User: A tyrosine on a beta strand, with a phenylalanine and several charged side chains nearby, marks this site on a PilZ domain-containing protein from Erythrobacter. I have a 67-residue minibinder for it.

Target: MEQQRLETAERAAPRLPLSLPGTLLAVTGNQNCILVNLSRTGVLIALPEPLKVGAEGYLRCGPIDHFMVVTRQQTGMNALSFDIPVDDHFVFGIRQYQEGQAEREQEEMIEAVMAWTSGKGLR

Starting binder: MSDEEYLRIAEELRKEAEELVARRGSLASASRIYEAAKRGILNAKNRAIRKLFHEVYVLIYDNYLNQ

Predicted starting complex, target first:
């Protein structure tokens, strides 16, 4: 049981790739950021002035409005952890949020092509 | 200061912040609440209690500082 718990804790939760704009709200200042990936346990963000490990704040991006703690600091990036992991439904919802934007853009392109093609075929 | 006392302070500060926002109280009053929230964030040792102080900070930010 203890070994199984350790192995579960050591396995990283699956990470959903993202490219979404967001904001990190901290008492030291607020920063725009780009969300790079998301899992049930955390978010990797790119930002101008990464905060120190242990810093706290709120990450905001669409459905994400969560208290976060900095767990790693790298050049141009912070890894953030949720204080309480989110569930798979939430992660799936963020995937759908991001895919919805891409699908709308694709649908607009397809509609333009179909309009052009239909104009030629209406005779 | 004990965790119980910080928790009480955080809960009272939240009520004060909500009341101030509801009545559209002064920026000076908002500033005092914001500074009290910062002191809680800096001094409380329990993360769950610090989160409560962060919630007060965000409430004041959204209603007074985010233009």
């Amino acid at each position: 049981m203890e070994q199984q718990r350790l192995e579960t804790a050591e396995r990283a939760a699956p990470r959903l790739p993202l490219s979404l704009p967001g904001t990190l709200l901290a008492v030291t200042g607020n920063q725009n950021c780009i969300l790079v990936n998301l899992s049930r346990t955390g978010v990797l963000i790119a930002l101008p002035e990464p905060l120190k490990v242990g810093a706290e704040g709120y990450l905001r991006c669409g459905p994400i409005d969560h208290f976060m703690v900095v767990t790693r600091q790298q050049t141009g990036m912070n890894a953030l952890s949720f204080d309480i992991p989110v569930d798979d439904h939430f992660v799936f919802g963020i995937r759908q949020y991001q895919e919805g934007q891409a699908e709308r853009e694709q649908e607009e392109m397809i509609e333009a092509v179909m309009a052009w093609t239909s104009g030629k075929g209406l005779r | 200061m004990s965790d119980e006392e910080y928790l009480r302070i955080a809960e009272e500060l939240r009520k004060e912040a909500e009341e101030l926002v509801a009545r559209r109280g002064s920026l000076a009053s908002a500033s005092r609440i914001y500074e009290a929230a910062k002191r809680g964030i800096l001094n409380a040792k329990n993360r769950a209690i610090r989160k409560l102080f962060h919630e007060v900070y965000v409430l004041i930010y959204d209603n007074y500082l985010n233009q």

How do they meet?

Expert: Mostly through the binder's third helix. Its His54 and Val58 rest against that tyrosine, target Tyr58, while binder Arg50, Lys51 and Asp62 form salt bridges with target Glu56, Asp83 and Arg60, respectively. All structures and outcomes here are computed from predicted interfaces, not measured.

User: What do His54Lys and Val58Ile do to the binder?

Expert: That candidate scores far below the start. It cannot be placed reliably, so its contacts are unknown. Losing the histidine, which hydrogen-bonds to target Glu56 and lies against Tyr58 and Phe67, may be costly, but either mutation could be responsible.

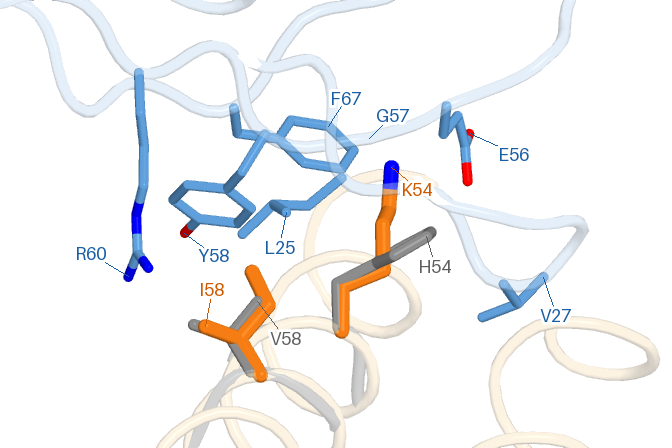
His54Lys and Val58Ile overlaid on the earlier pose near target Glu56, Tyr58 and Phe67, with old side chains gray, new ones orange and target residues blue. Only one of the repeated predictions is pictured each time, with dashes for its possible hydrogen bonds; the text goes by what most predictions agree on, which may be fewer bonds.

User: And Tyr57Val with Tyr61Phe?

Expert: The pair scores about level with the start, which remains the incumbent. Position 57 gives up target Val27 and a hydrogen bond to the Ala26 backbone. Position 61 keeps target Leu25 but loses its hydrogen bond to Asn30. Neither bond seems essential.

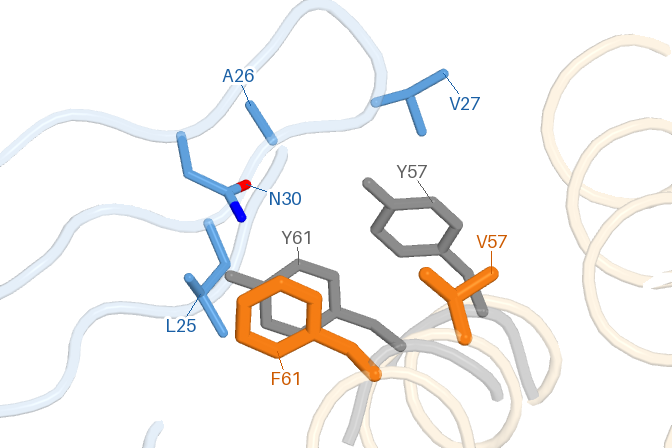
Tyr57Val and Tyr61Phe beside target Leu25, Ala26, Val27 and Asn30.

User: What about Tyr57Leu?

Expert: It is predicted to bind more tightly and becomes the incumbent. Leucine loses the bond to target Ala26 and only grazes Val27, while binder Glu55 now meets target Tyr58. The smaller side chain may let the third helix settle differently.

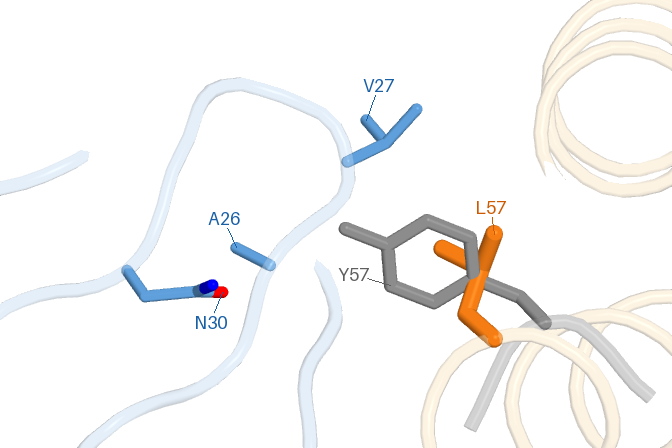
Tyr57Leu with target Ala26, Val27 and Asn30.

User: Suppose we add Arg39Lys in the second helix and Arg47Gln in the third.

Expert: The calculation strongly disfavors this and finds no dependable binding position. Arg39 has no lasting target contact in the incumbent, whereas Arg47 pairs with target Glu56 and lies across Phe67 and Val69, making its loss the likelier cause.

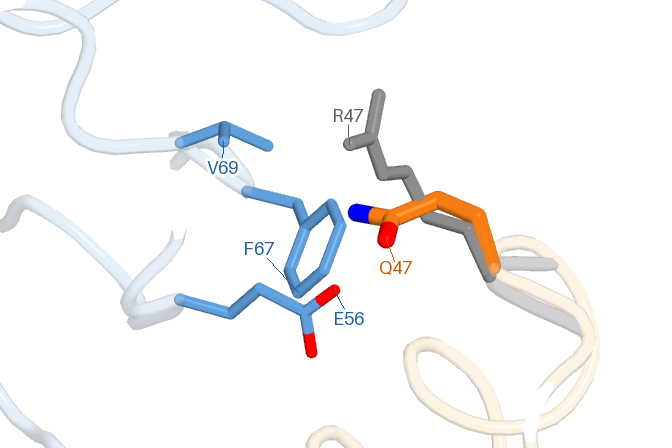
Arg47Gln superimposed on the earlier pose, near target Glu56, Phe67 and Val69.

User: How about Arg47Glu with Lys51Arg?

Expert: It scores far below the incumbent, and its placement is uncertain. Glutamate at 47 might repel target Glu56, but replacing Lys51 could also disturb the contacts with target Phe67 and Asp83.

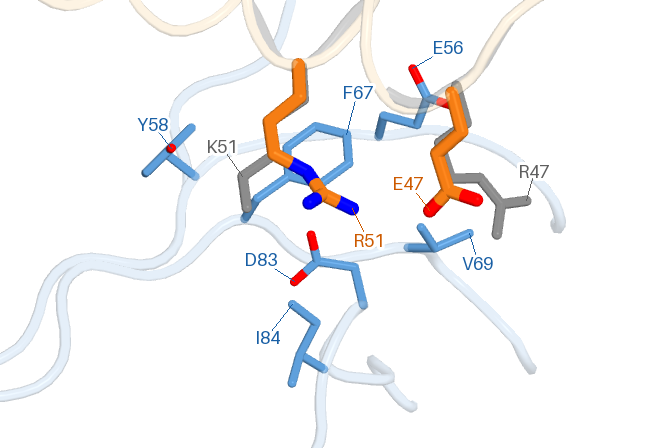
Arg47Glu and Lys51Arg on the earlier pose, with target Glu56, Phe67 and Asp83.

User: And Arg47Gln alone?

Expert: Predicted binding is much weaker, again without a trustworthy placement. This mutation is enough to harm the present incumbent, perhaps because neutral glutamine cannot keep the salt bridge to target Glu56.

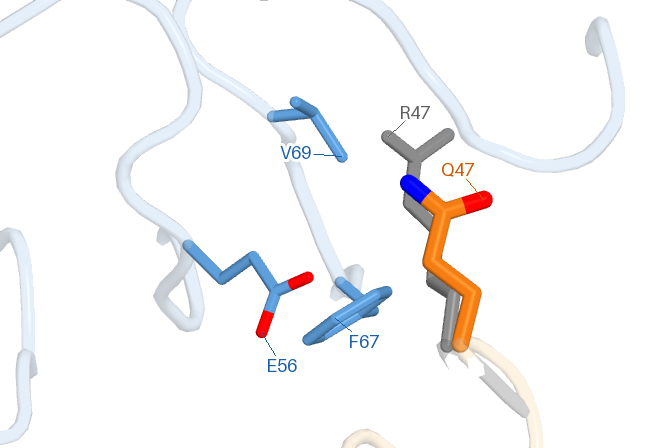
Arg47Gln overlaid on the earlier pose beside target Glu56, Phe67 and Val69.

User: What does Glu55Ala do?

Expert: It gives a poorer predicted binder. Glutamate lies against target Tyr58, which alanine scarcely reaches, suggesting that length is useful at this point on the third helix.

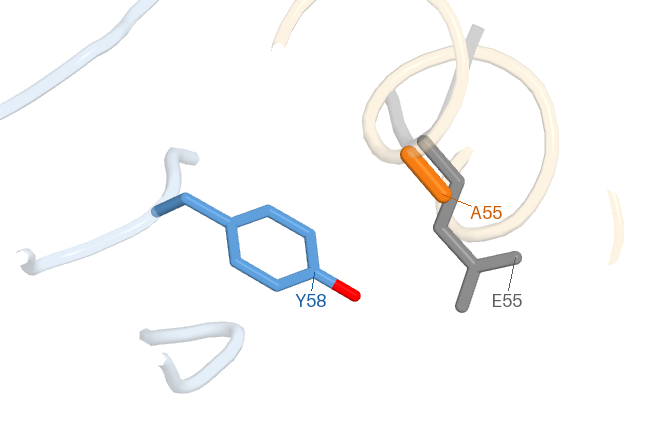
Glu55Ala next to target Tyr58.

User: What if Arg47Gln comes with Glu55Arg?

Expert: This candidate scores above the incumbent, and both mutations carry forward. Arg55 keeps the contact with target Tyr58 and adds a salt bridge to Asp65. Gln47 retains only target Phe67, and binder Ile41 leaves target Val27. Since Arg47Gln alone is so damaging, Arg55 appears to more than compensate, plausibly by offering Asp65 a positive charge in place of a negative one. That does not show that glutamine itself helps.

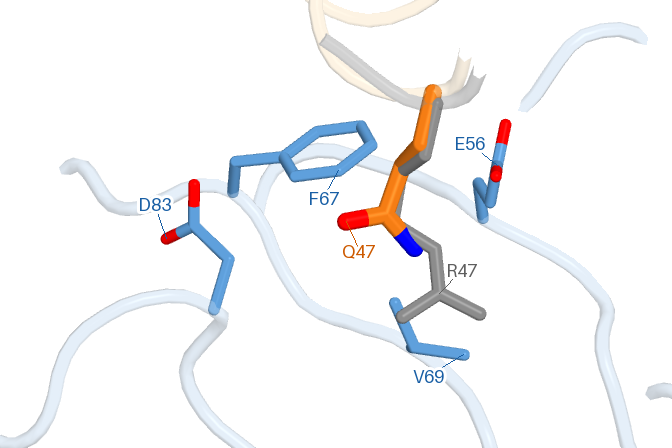
Arg47Gln among target Glu56, Phe67, Val69 and Asp83.

User: How do Lys38Leu and Val58Ala fare?

Expert: Together they are predicted to bind far more weakly. Position 38, in the second helix, touches target Val27 either way. Binder Val58 sits against target Leu25 and Tyr58, while alanine only brushes Leu25 and Arg60. Binder Arg55 also ends up near the like charge of Arg60. Lost packing and repulsion may outweigh contacts regained elsewhere, though neither mutation is isolated.

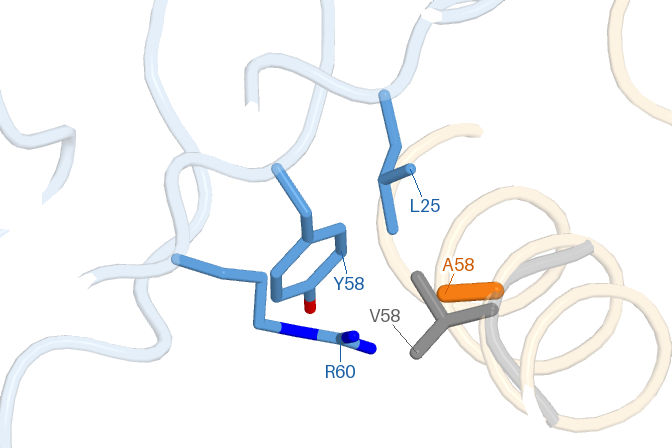
Val58Ala with target Leu25, Tyr58 and Arg60.

User: What about Leu57Phe?

Expert: It is heavily disfavored by the calculation. The ring presses on target Ala26 and Val27, which leucine only skims, but binder Arg55 loses target Tyr58 and Asp65. Extra bulk may shift the helix away from more valuable contacts.

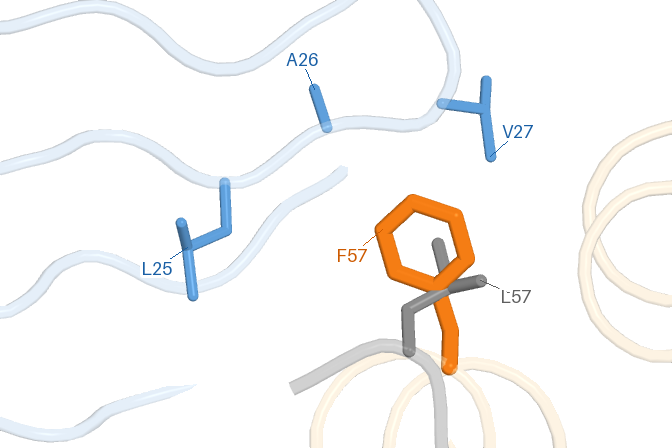
Leu57Phe beside target Leu25, Ala26 and Val27.

User: And Leu42Glu, in the second helix?

Expert: That is a better predicted binder and the new incumbent. Neither side chain holds a contact with the target, so nothing direct explains the gain. Elsewhere, binder Ile41 and Leu57 close onto target Val27, and His54 recovers its hydrogen bond to target Glu56, suggesting an indirect effect.

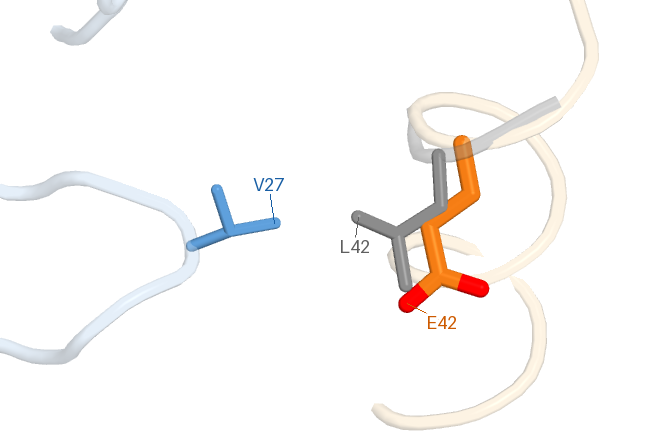
Leu42Glu shown with target Val27.

User: How does Leu57Phe behave with Glu42 present?

Expert: It scores far below the incumbent. Phenylalanine adds target Ala26 to the existing Val27 contact, but the bridge from binder Arg55 to target Asp65 again disappears.

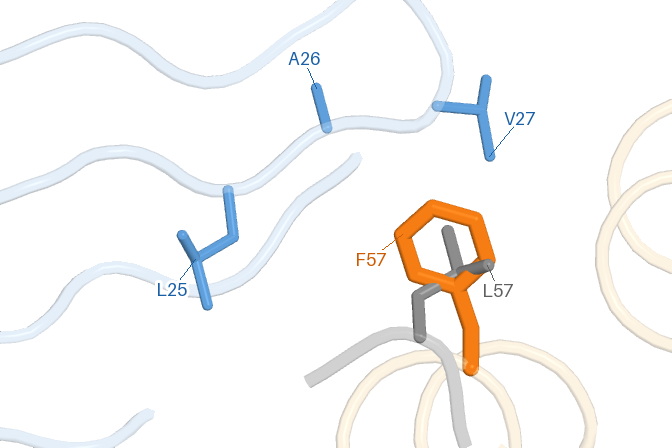
Leu57Phe near target Leu25, Ala26 and Val27.

User: What happens with Arg55Lys?

Expert: The candidate is predicted to bind more weakly. Lysine still lies on target Tyr58 but makes no salt bridge to Asp65. Positive charge alone seems insufficient, and arginine's longer reach and broad guanidinium group probably matter.

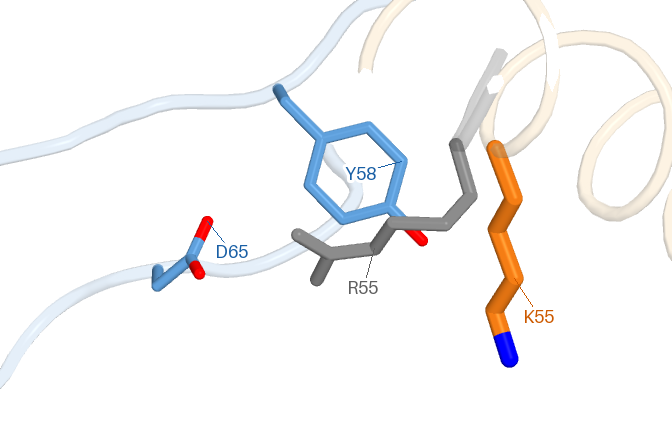
Arg55Lys with target Tyr58 and Asp65.

User: And Tyr34Gln together with Leu57Phe?

Expert: The pair scores below the incumbent. Position 34, in the second helix, loses its faint touch on target Leu25 and Ala26. Phe57 meets target Ala26 and Val27, and the Asp65 bridge is lost. The drop is smaller than with Leu57Phe alone, so Gln34 may leave more room for the ring.

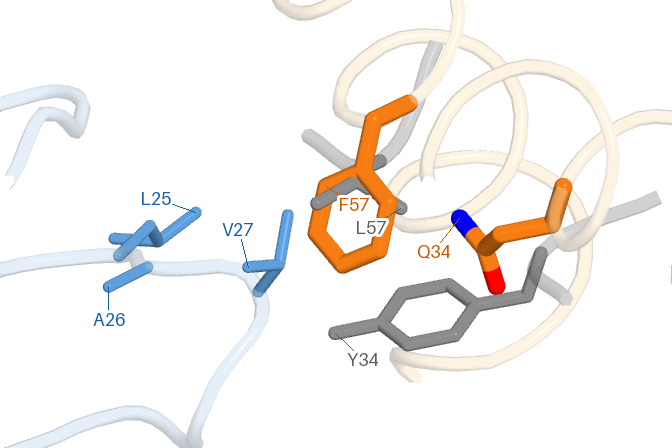
Tyr34Gln and Leu57Phe by target Leu25, Ala26 and Val27.

User: What about Arg39Lys with Leu57Phe?

Expert: This is a much poorer predicted binder. Neither residue at 39 engages the target steadily. Phe57 makes the same contacts as before, while binder Arg55 loses target Asp65 and binder Val58 loses target Leu25. The pattern fits the other phenylalanine candidates at 57.

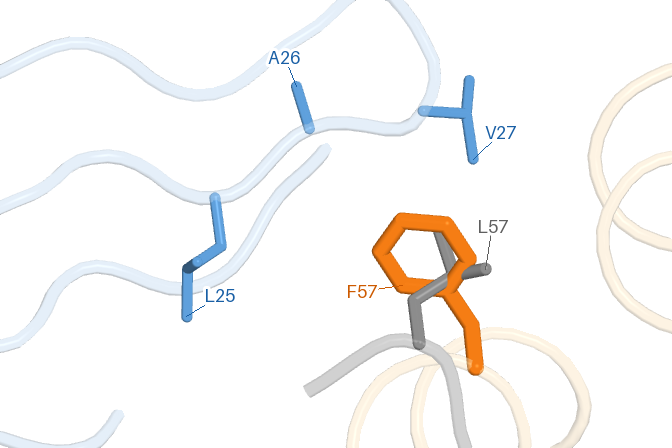
Leu57Phe alongside target Leu25, Ala26 and Val27.

User: How do Leu57Ile and Asp62Glu compare?

Expert: They score far below the incumbent. Isoleucine, which branches closer to the backbone, hardly reaches target Val27. Glu62 preserves the salt bridge to target Arg60, but binder Arg55 now sits close to that same arginine. Looser packing or repulsion could contribute, and the mutations' effects cannot be separated.

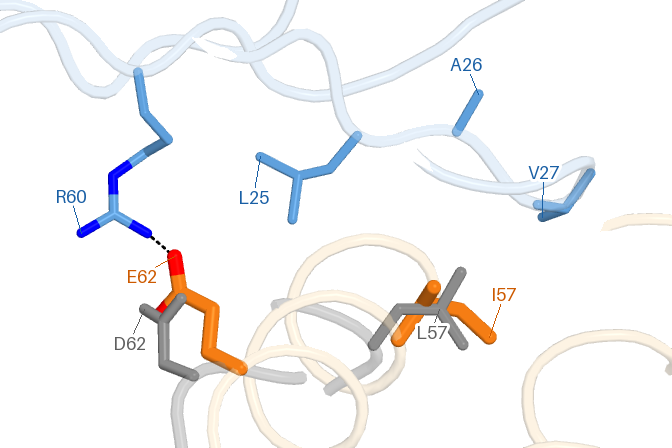
Leu57Ile and Asp62Glu with target Val27 and Arg60.

User: And His54Phe?

Expert: The calculation strongly disfavors it. Phenylalanine covers target Glu56, Gly57, Tyr58 and Phe67 but cannot supply histidine's hydrogen bond to Glu56. Binder Leu57 and Val58 also lose target Val27 and Leu25, respectively, and new contacts from the second helix apparently do not compensate. A smaller, polar ring seems to suit this spot.

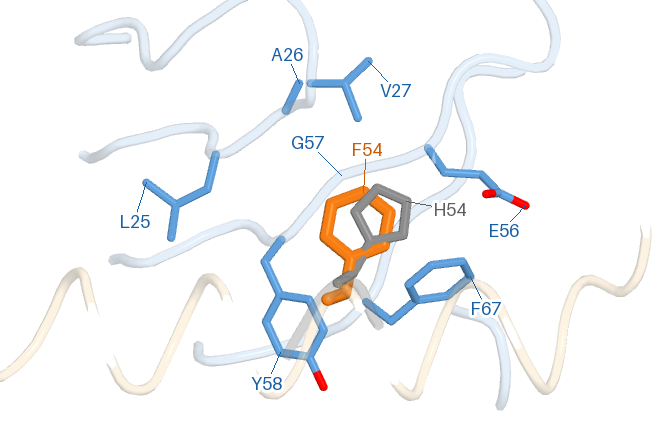
His54Phe among target Glu56, Gly57, Tyr58 and Phe67.

User: Which design comes out best overall?

Expert: The one carrying Leu42Glu, Arg47Gln, Glu55Arg and Tyr57Leu. It scores far above the start, and its interface is predicted with confidence.

Final binder: MSDEEYLRIAEELRKEAEELVARRGSLASASRIYEAAKRGIENAKNQAIRKLFHRVLVLIYDNYLNQ

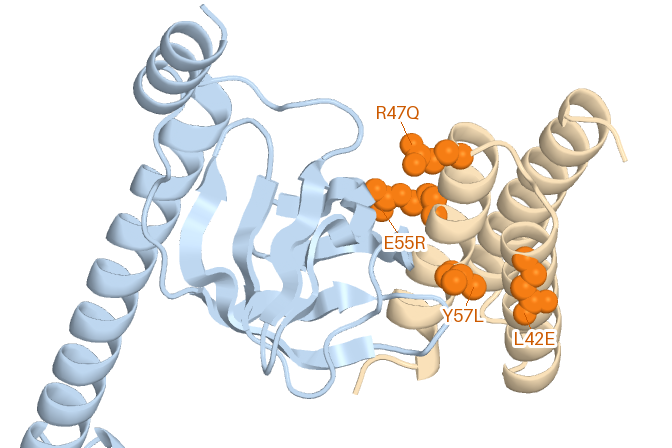
The whole final complex, with the target pale blue, the binder pale orange and side chains that differ from the start as orange spheres.

User: So what does this target want from a binder?

Expert: The predictions favor a helix that covers target Tyr58 and Phe67 and matches the surrounding charges. At its center, binder His54 combines ring packing with a hydrogen bond to target Glu56, and Arg55 lies along Tyr58 while reaching Asp65. Binder Arg50, Lys51 and Asp62 pair with target Glu56, Asp83 and Arg60, though none is varied alone. On the hydrophobic side, binder Ile41 and Leu57 meet target Val27, while binder Val58 and Tyr61 meet Leu25. Glutamate is favored over leucine at 42, apparently indirectly.

The predictions disfavor phenylalanine at binder positions 54 and 57, alanine or lysine at 55, and replacing Arg47 while 55 is still glutamate. Changes to Val58 also score poorly, though only seen alongside other mutations. Added local contact tends to be disfavored when it costs the polar links to target Glu56 or Asp65.